User: The target is the light-independent protochlorophyllide reductase subunit B-like C-terminal domain-containing protein from a Gemmatimonadota bacterium.

Target sequence: MVTTGRDDAFTDDGQRTTEGAPAWSAAAQERLGRVPGFVRGMVKKIYADYARERGIAEITPAVMDTARAELGLEGM

Starting antibody Fv, numbered sequentially along each chain (H: heavy, L: light; target residues take no prefix): VH: EVQLVESGGGVVQPGRSLRLSCAASGFTFKGSLMHWVRQAPGKGLEWVAVILNPPRYLYYADSVKGRFTISRDNSKSTLYLQMNNLRAEDTAVYYCARLNFPLDDDKLNITDFRFYWGQGTLVTVSS VL: QSVLTQPPSVSAAPGQKVTISCSGSSSNINEDDISWYQQLPGTAPKLLIYDTKIRPSGIPDRFSGSKSGTSATLGITGLQTGDEADYYCGTEGSGGTGPVFGGGTKLTVL

Backbone model:
């Protein structure tokens, strides 16, 4: 890996579309929008982390269903 | 009925550690998001941490990252907060809180959103 | 990031209506994502309203919420002495963290 202390202008991708961030299908975005707003960002991060851990490139309602069951979000 | 009972608060010097516990009953503990939220004396509420199942899914407020560790023991229905390197600004009542948002049969709407809180345990960090 | 701003206190007589405001920046309040909490003296907070206007089951309809621009409002009608409490608004935290709360409003019922 490269050493610390580089002064190159291009080492940070910022908050823009970060590499490895999963895409969200339109149906998944709609479903996420139904989560109470004050926790929606946290829930979005949970699903993104779940997808990233599993190499899932696109979050769909089916992915969300599987994640909820595995993470205990449904209370079953 | 849902019950959340915090314990482990007390008076400690800066730089010391405390471990808080929250005993939960009246619901399926392992199926719930569990939070710690704190309230400094005379101040507003501040979210501290959340833990899911499996417990490797956990998140912290920036103010406590690296110092606090949230954990859970599903076999004992107990939530924990390990607080290290305590500072005066950590002085607060600490609440255990349960967030539950089940979806309807079509997975489209939350049918019964609840945010339950315990009665809190006081942590005072004072020299 | 901007904090959520609430008046420190409001008061009204029993039976009357009161409103409590919660003001933020467009980055805090543009969405339907405001929650409201009641904290009675010496007790834990209780959720009254989420997504700006939705009451969880068990919350009476004399509690209502609305939003206009960068300001959200909790309305309480038919005030009772038991409504005397601190009231907090909350919204989504930045970066996917948990909720951010306002500083609170003390309601006095005279």
């Amino acid at each position: 890996m490269v050493t610390t202390g580089r002064d190159d202008a291009f080492t940070d991708d910022g908050q823009r579309t970060t590499e490895g961030a999963p895409a969200w299908s339109a149906a998944a975005q709609e479903r996420l929008g139904r989560v109470p707003g004050f926790v929606r960002g946290m829930v979005k991060k949970i699903y993104a982390d779940y997808a990233r851990e599993r190499g899932i490139a696109e979050i769909t309602p089916a992915v969300m269903d599987t994640a909820r069951a595995e993470l205990g979000l449904e209370g079953m | 009925e849902v019950q959340l009972v915090e314990s482990g608060g007390g008076v400690v010097q800066p730089g010391r550690s405390l471990r808080l516990s929250c005993a939960a009953s009246g619901f399926t503990f392992k199926g719930s998001l569990m939070h710690w939220v704190r309230q400094a004396p005379g101040k507003g509420l501040e979210w501290v941490a959340v833990i899911l199942n499996p417990p490797r899914y956990l998140y912290y407020a920036d103010s406590v990252k690296g110092r606090f560790t949230i954990s859970r023991d599903n076999s004992k229905s107990t939530l924990y907060l390990q607080m290290n390197n305590l500072r005066a600004e950590d002085t607060a009542v600490y609440y255990c809180a349960r967030l539950n948002f089940p979806l309807d049969d079509d997975k489209l709407n939350i049918t019964d959103f609840r945010f339950y809180w315990g009665q809190g345990t006081l942590v005072t960090v004072s020299s | 990031q901007s904090v959520l701003t609430q008046p420190p206190s409001v008061s009204a007589a029993p039976g009357q209506k009161v409103t409590i405001s919660c003001s933020g920046s467009s980055s805090n309040i543009n969405e339907d994502d405001i929650s409201w909490y009641q904290q009675l003296p010496g007790t834990a907070p209780k959720l009254l309203i989420y997504d700006t206007k939705i009451r969880p089951s068990g919350i009476p309809d004399r509690f209502s919420g609305s939003k206009s621009g960068t300001s959200a409002t909790l309305g309480i009608t038919g005030l009772q002495t038991g409504d005397e409490a601190d009231y907090y608004c909350g919204t989504e935290g930045s970066g996917g963290t948990g909720p951010v709360f306002g500083g609170g409003t003390k309601l006095t019922v005279l």

Expert: All structures and binding effects here are model predictions, not measurements.

User: Say what isoleucine in place of L:Gly96, in CDR-L3, does to the interaction.

Expert: Nothing notable is predicted, so the starting design remains the reference. Glycine only grazes Gly41, Met42 and Lys45, and isoleucine finds no lasting contact.

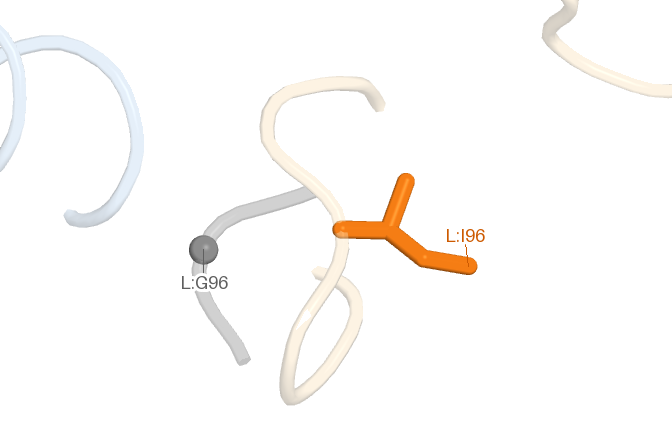
Isoleucine (orange) in place of L:Gly96 (gray), with the old binder overlaid on the new pose and no target residue (blue in other close-ups) near enough to draw. Throughout, dashed lines are the polar contacts of just the one model drawn; the description keeps to bonds found in a majority of the models.

User: What happens to binding with tyrosine in place of H:Leu108, in CDR-H3?

Expert: Predicted binding is roughly unchanged. Both residues hydrogen-bond to Arg34 through their backbone, which probably makes the side chain secondary.

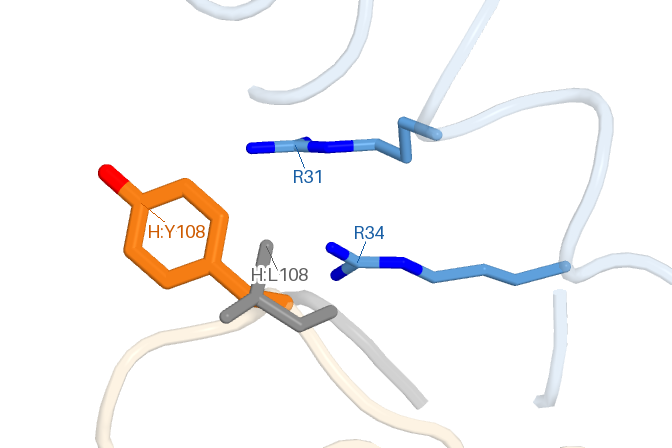
Tyrosine in place of H:Leu108, with Arg31 and Arg34.

User: Are valine in place of H:Phe113, in CDR-H3, and leucine in place of L:Gly96 likely to strengthen binding?

Expert: No, the pair is predicted to be neutral. Valine keeps the ring's contact with Pro36 but loses Phe38, which H:Leu99 now touches. The new leucine rests against Lys45, so gains may offset losses.

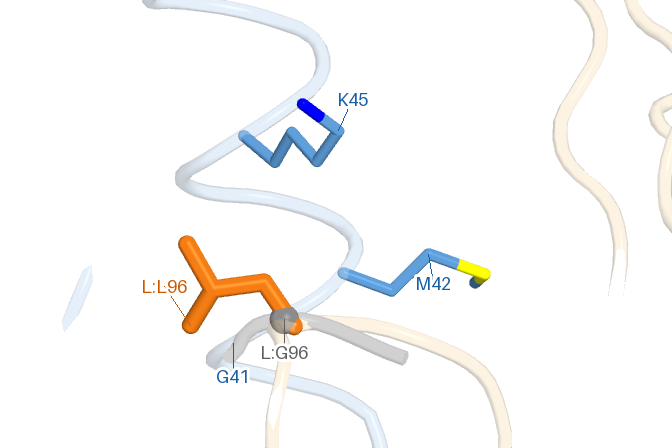
Leucine in place of L:Gly96, with Gly41, Met42 and Lys45.

User: Does the variant with lysine in place of H:Tyr57, in CDR-H2, outperform the reference?

Expert: No, it is predicted to underperform. Tyrosine lies against Asp49, Tyr50, Glu53 and Leu71 and hydrogen-bonds to Glu53 and Arg54. The lysine variant cannot be placed reliably, so the cause is uncertain; another positive charge near Arg54 may be unwelcome.

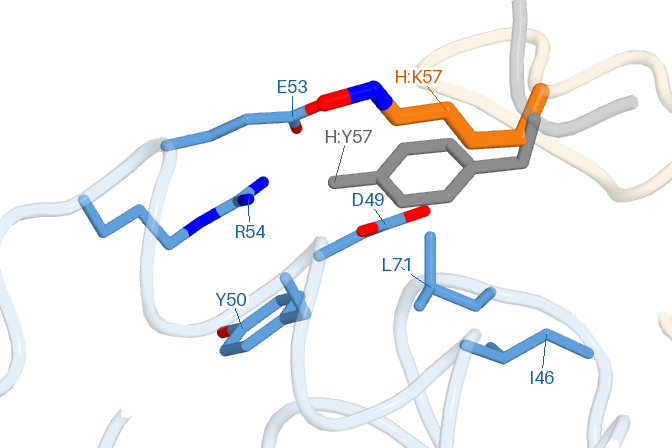
Lysine in place of H:Tyr57, with Ile46, Asp49, Tyr50, Glu53, Arg54 and Leu71.

User: Say what glutamine in place of L:Asp51, in CDR-L2, does.

Expert: It loosens the modelled interaction. Aspartate touches Pro36 and hydrogen-bonds to the Gly37 backbone. Glutamine leaves the binding geometry unresolved, but a short, charged acceptor plausibly suits this loop better.

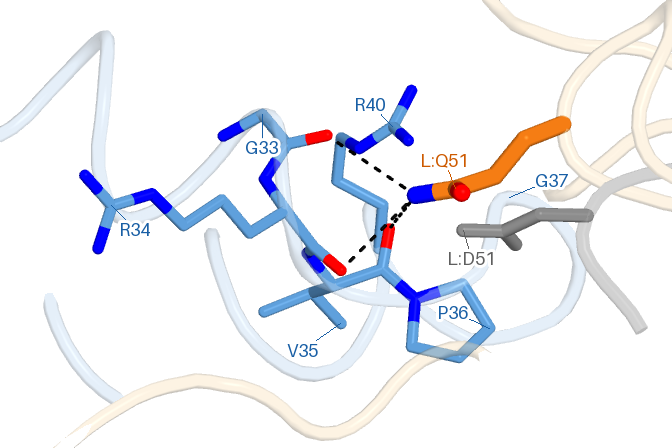
Glutamine in place of L:Asp51, with Gly33 through Gly37 and Arg40.

User: What happens with glutamate in place of H:Tyr59, in CDR-H2?

Expert: Little changes in predicted binding. Tyrosine contacts Lys45, Ile46 and Asp49, hydrogen-bonding to the last, while glutamate just brushes Lys45. A new hydrogen bond from H:Asn53 to the Leu71 backbone may help compensate.

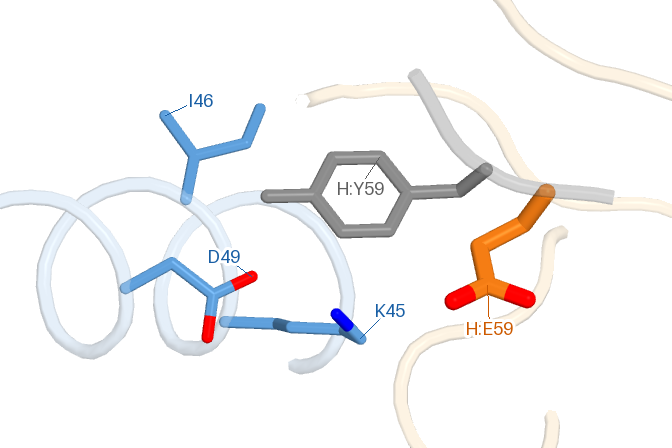
Glutamate in place of H:Tyr59, with Lys45, Ile46 and Asp49.

User: Is valine in place of H:Tyr57 likely to strengthen binding?

Expert: No, it comes out neutral in the model. Valine keeps none of tyrosine's contacts, but the binder shifts, bringing H:Leu58 onto Ile46 and L:Asp51 into a salt bridge with Arg40. Losing the ring therefore seems insufficient to explain lysine's result.

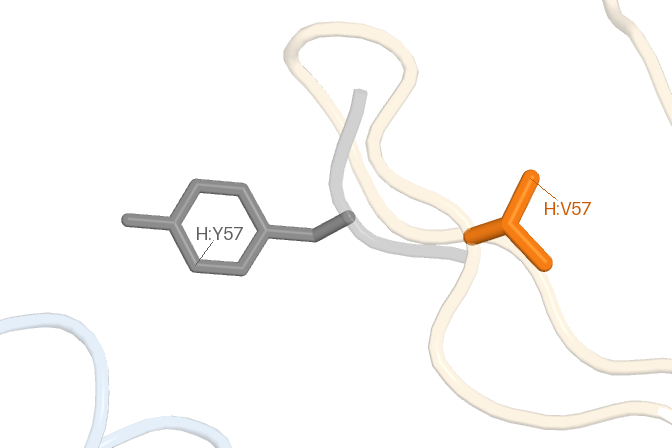
Valine in place of H:Tyr57, with the old binder overlaid on the new pose and no target residue within drawing range.

User: Does serine in place of L:Glu92, in CDR-L3, beat the reference?

Expert: No, predicted performance is on par. Glutamate contacts Phe38 and Gly41 and hydrogen-bonds to the Gly41 backbone, whereas serine only skims that stretch. L:Tyr37 takes over from L:Tyr50 against Phe38, perhaps keeping that ring covered.

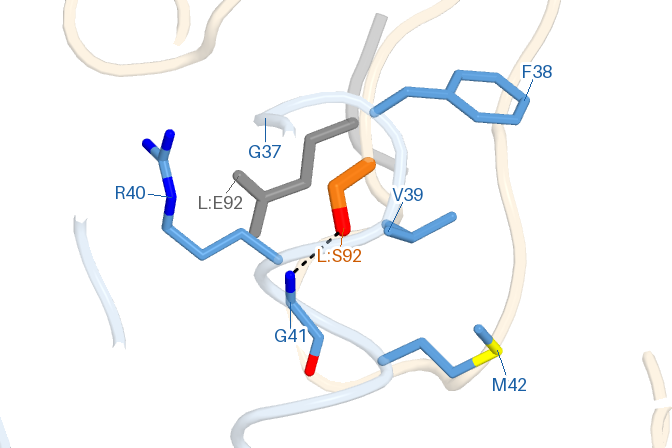
Serine in place of L:Glu92, with Gly37 through Met42.

User: Say what methionine in place of H:Phe115, in CDR-H3, does.

Expert: The predicted interaction holds. Both side chains press against Phe38, suggesting that a nonpolar surface is enough here, aromatic or not.

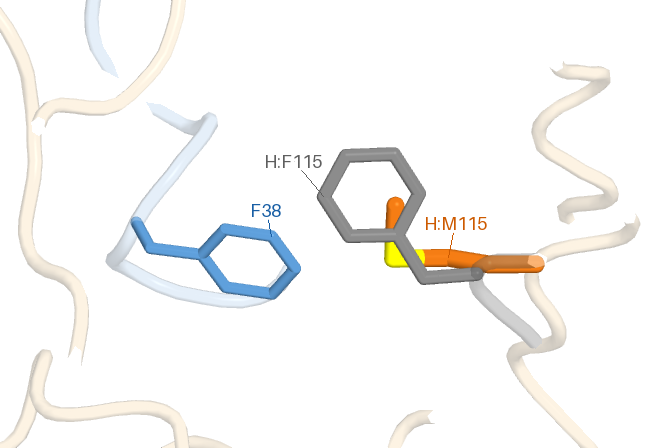
Methionine in place of H:Phe115, with Phe38.

User: What happens with leucine in place of L:Glu92 plus threonine in place of L:Gly95, both in CDR-L3?

Expert: Predicted binding gets weaker, with no dependable model of the complex. Leucine cannot make glutamate's hydrogen bond, though serine managed without it. Threonine may constrain the loop where glycine grazed Lys45. Either mutation could be responsible.

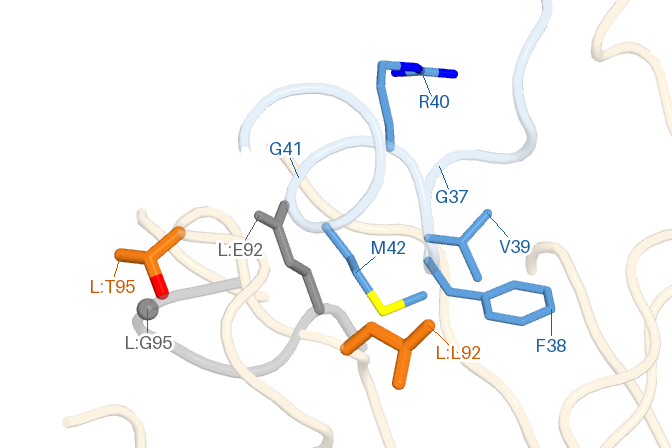
Leucine in place of L:Glu92 and threonine in place of L:Gly95, with Gly37 through Met42.

User: Are isoleucine in place of H:Pro54, in CDR-H2, and phenylalanine in place of framework L:Tyr50 likely to strengthen binding?

Expert: No, they are predicted to weaken it. Isoleucine settles on Leu71, which proline hardly reached, and phenylalanine retains Pro36 and Phe38. However, the binder shifts, and H:Leu108 loses Arg34, H:Ile110 loses Pro36 and L:Pro99 loses Phe38. The two mutations' effects cannot be separated.

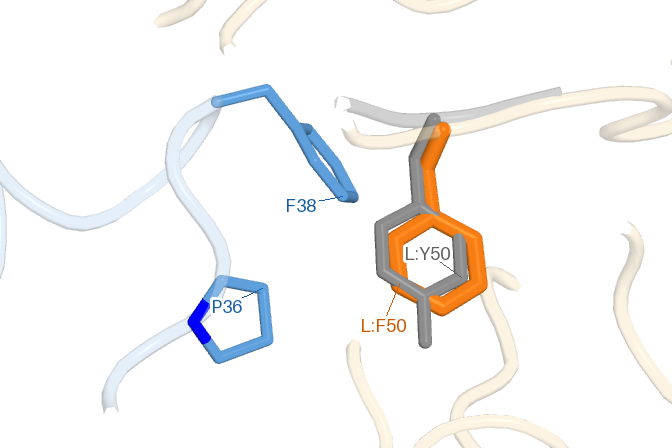
Phenylalanine in place of L:Tyr50, with Pro36 and Phe38 and the old binder overlaid on the new pose.

User: Does the variant with valine in place of H:Leu99 and isoleucine in place of H:Leu108, both in CDR-H3, outperform the reference?

Expert: No, the prediction is about level. Valine gives up leucine's contact with Val39, and isoleucine loses the backbone bond to Arg34. L:Tyr37 and L:Phe101 meet Phe38 as L:Tyr50 leaves it, possibly balancing the losses.

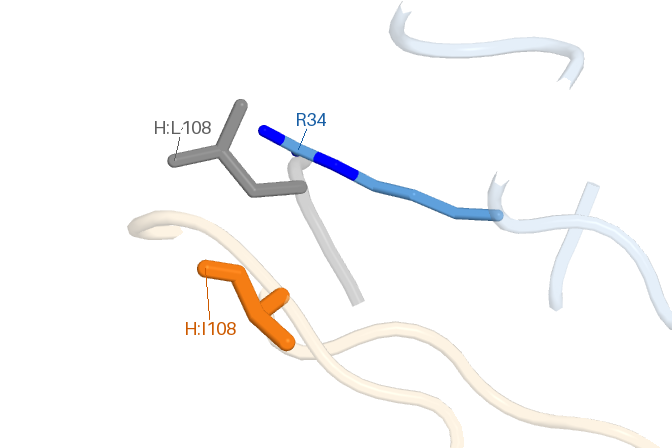
Isoleucine in place of H:Leu108, with Arg34.

User: Say what serine in place of H:Asn53, in CDR-H2, does.

Expert: It tightens the predicted interaction, and this variant becomes the reference. Asparagine only brushes Glu70, Leu71 and Gly72. Serine sits against Leu71 and forms a backbone-to-backbone hydrogen bond with it. The smaller side chain probably lets the loop approach the end of this target helix.

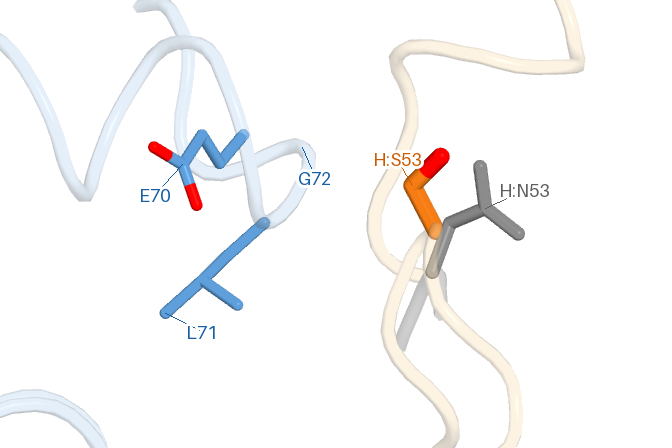
Serine in place of H:Asn53, with Glu70, Leu71 and Gly72.

User: What happens with proline in place of H:Asp105, in CDR-H3?

Expert: Binding is predicted to weaken. Aspartate has no lasting contact, while proline reaches Arg31, Arg34 and Val35. But the binder moves, breaking the H:Ser53 bond to Leu71 and parting H:Leu99 from Val39. Proline's rigidity may reshape the loop at the expense of contacts elsewhere.

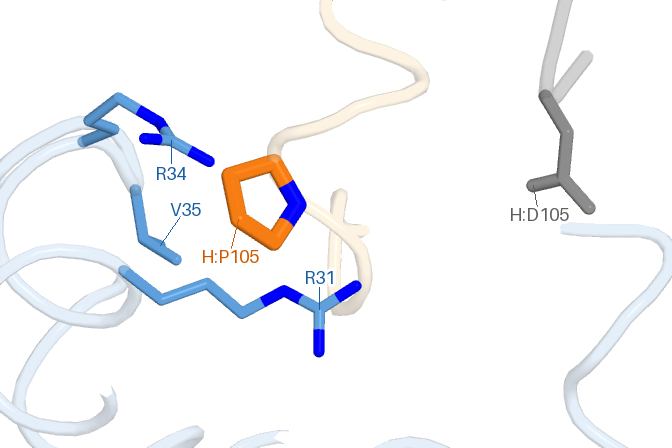
Proline in place of H:Asp105, with Arg31, Arg34 and Val35 and the old binder overlaid on the new pose.

User: Is methionine in place of L:Ser35, in CDR-L1, likely to strengthen binding?

Expert: No, the model expects weaker binding. Serine touches Phe38, and methionine adds Gly37, but the binder shifts so that L:Tyr50 loses Phe38 and L:Asp51 no longer rests on Pro36. The space may be too tight for a long side chain.

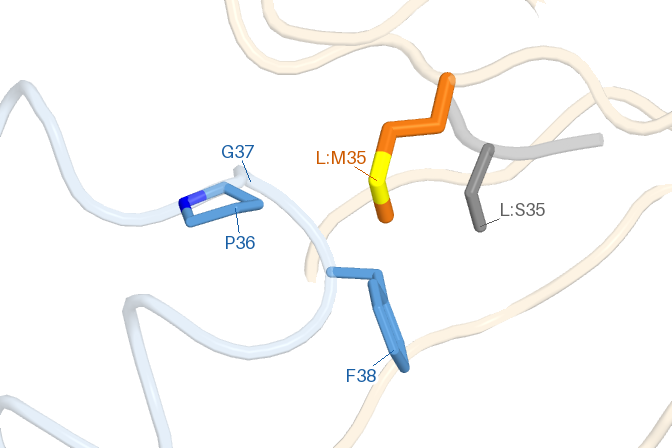
Methionine in place of L:Ser35, with Pro36, Gly37 and Phe38.

User: Does aspartate in place of L:Ser35 outperform the reference?

Expert: No, it falls behind in the prediction. Aspartate still touches Phe38, and L:Asp33 trades contact with Gly37 for a salt bridge with Arg40, but the H:Ser53 bond to Leu71 disappears. Taken with methionine, this suggests the position suits something small and uncharged.

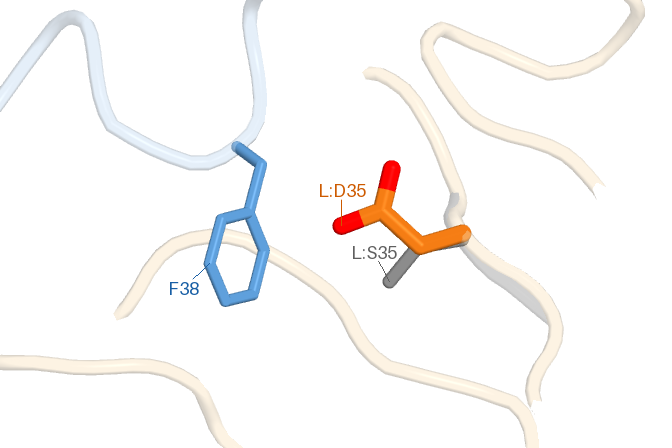
Aspartate in place of L:Ser35, with Phe38 and the old binder overlaid on the new pose.

User: Say what threonine in place of H:Leu52, in CDR-H2, does.

Expert: The modelled interaction tightens, making this the new reference. Leucine contacts Ile46 and Leu71, and threonine keeps only Ile46. Yet H:Ser53 gains a backbone bond with Gly72, H:Leu33 meets Ile46 and H:Arg56 meets Leu71. Less bulk apparently lets the neighbours close in.

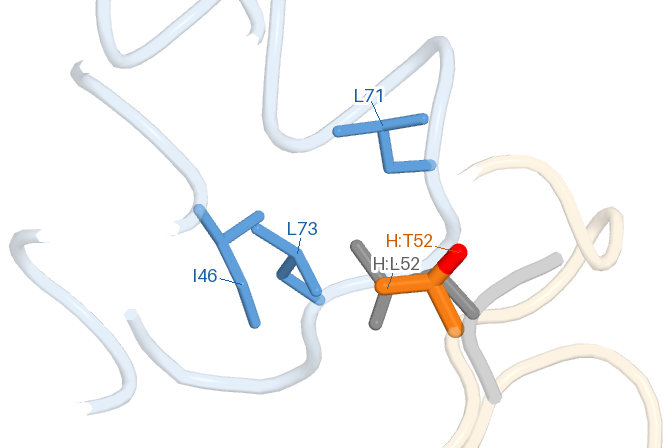
Threonine in place of H:Leu52, with Ile46, Leu71 and Leu73.

User: What happens with asparagine in place of H:Pro54 plus tyrosine in place of H:Phe101, in CDR-H3?

Expert: Predicted binding improves, and both mutations are kept. Proline rests on Leu71, whereas asparagine, which has the backbone NH that proline lacks, bonds to Glu70 backbone to backbone and adds a second hydrogen bond. Tyrosine keeps Met76 and touches Pro36 and Gly75, giving up Val35, Val39 and a backbone bond with Gly75. H:Leu33 takes over the backbone pairing with Gly72. Neither mutation can be credited alone.

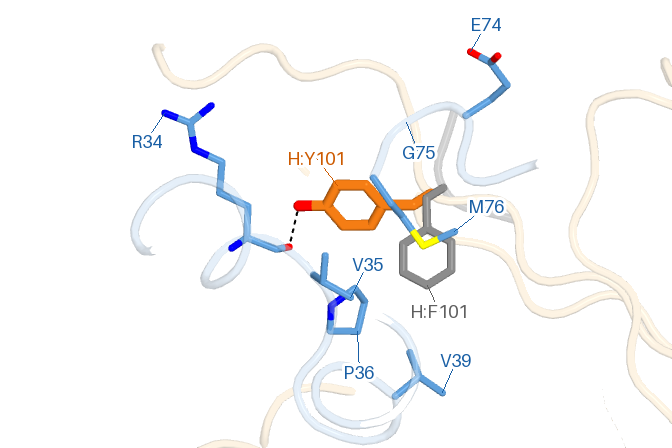
Tyrosine in place of H:Phe101, with Arg34, Val35, Pro36, Val39, Glu74, Gly75 and Met76.

User: Which design is best overall?

Expert: The one carrying H:Thr52, H:Ser53, H:Asn54 and H:Tyr101. It is predicted to bind far better than the start, with a confidently modelled interface.

Final sequence: VH: EVQLVESGGGVVQPGRSLRLSCAASGFTFKGSLMHWVRQAPGKGLEWVAVITSNPRYLYYADSVKGRFTISRDNSKSTLYLQMNNLRAEDTAVYYCARLNYPLDDDKLNITDFRFYWGQGTLVTVSS VL: QSVLTQPPSVSAAPGQKVTISCSGSSSNINEDDISWYQQLPGTAPKLLIYDTKIRPSGIPDRFSGSKSGTSATLGITGLQTGDEADYYCGTEGSGGTGPVFGGGTKLTVL

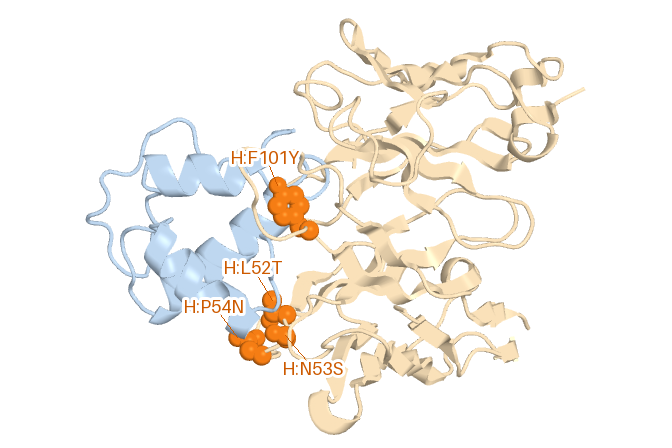
The final complex, with the target pale blue, the binder pale orange and the mutated side chains as orange spheres.

User: What does this target want from a binder?

Expert: The predictions favor compact polar residues at H:52 and H:53, letting CDR-H2 hydrogen-bond to the backbone of Glu70 through Gly72. Asparagine at H:54 extends that network, though it is supported only together with H:Tyr101.

They also favor nonpolar cover for Pro36 and Phe38, supplied by H:Leu99, H:Phe113, H:Phe115, L:Tyr50 and L:Pro99, with some freedom in size. Small, uncharged L:Ser35 fits beside Phe38, and L:Asp51 bonds to the Gly37 backbone. H:His35 and H:Val50 cover Met42, H:Arg56 pairs with Glu53, and H:Tyr57 and H:Tyr59 lie along the target helix, although each tyrosine has a tolerated replacement.

The predictions argue against lysine at H:57, glutamine at L:51, methionine or aspartate at L:35, and proline at H:105. They also disfavor L:Leu92 with L:Thr95, and H:Ile54 with L:Phe50. A new local contact seems worth little if it pulls the rest of the interface out of position.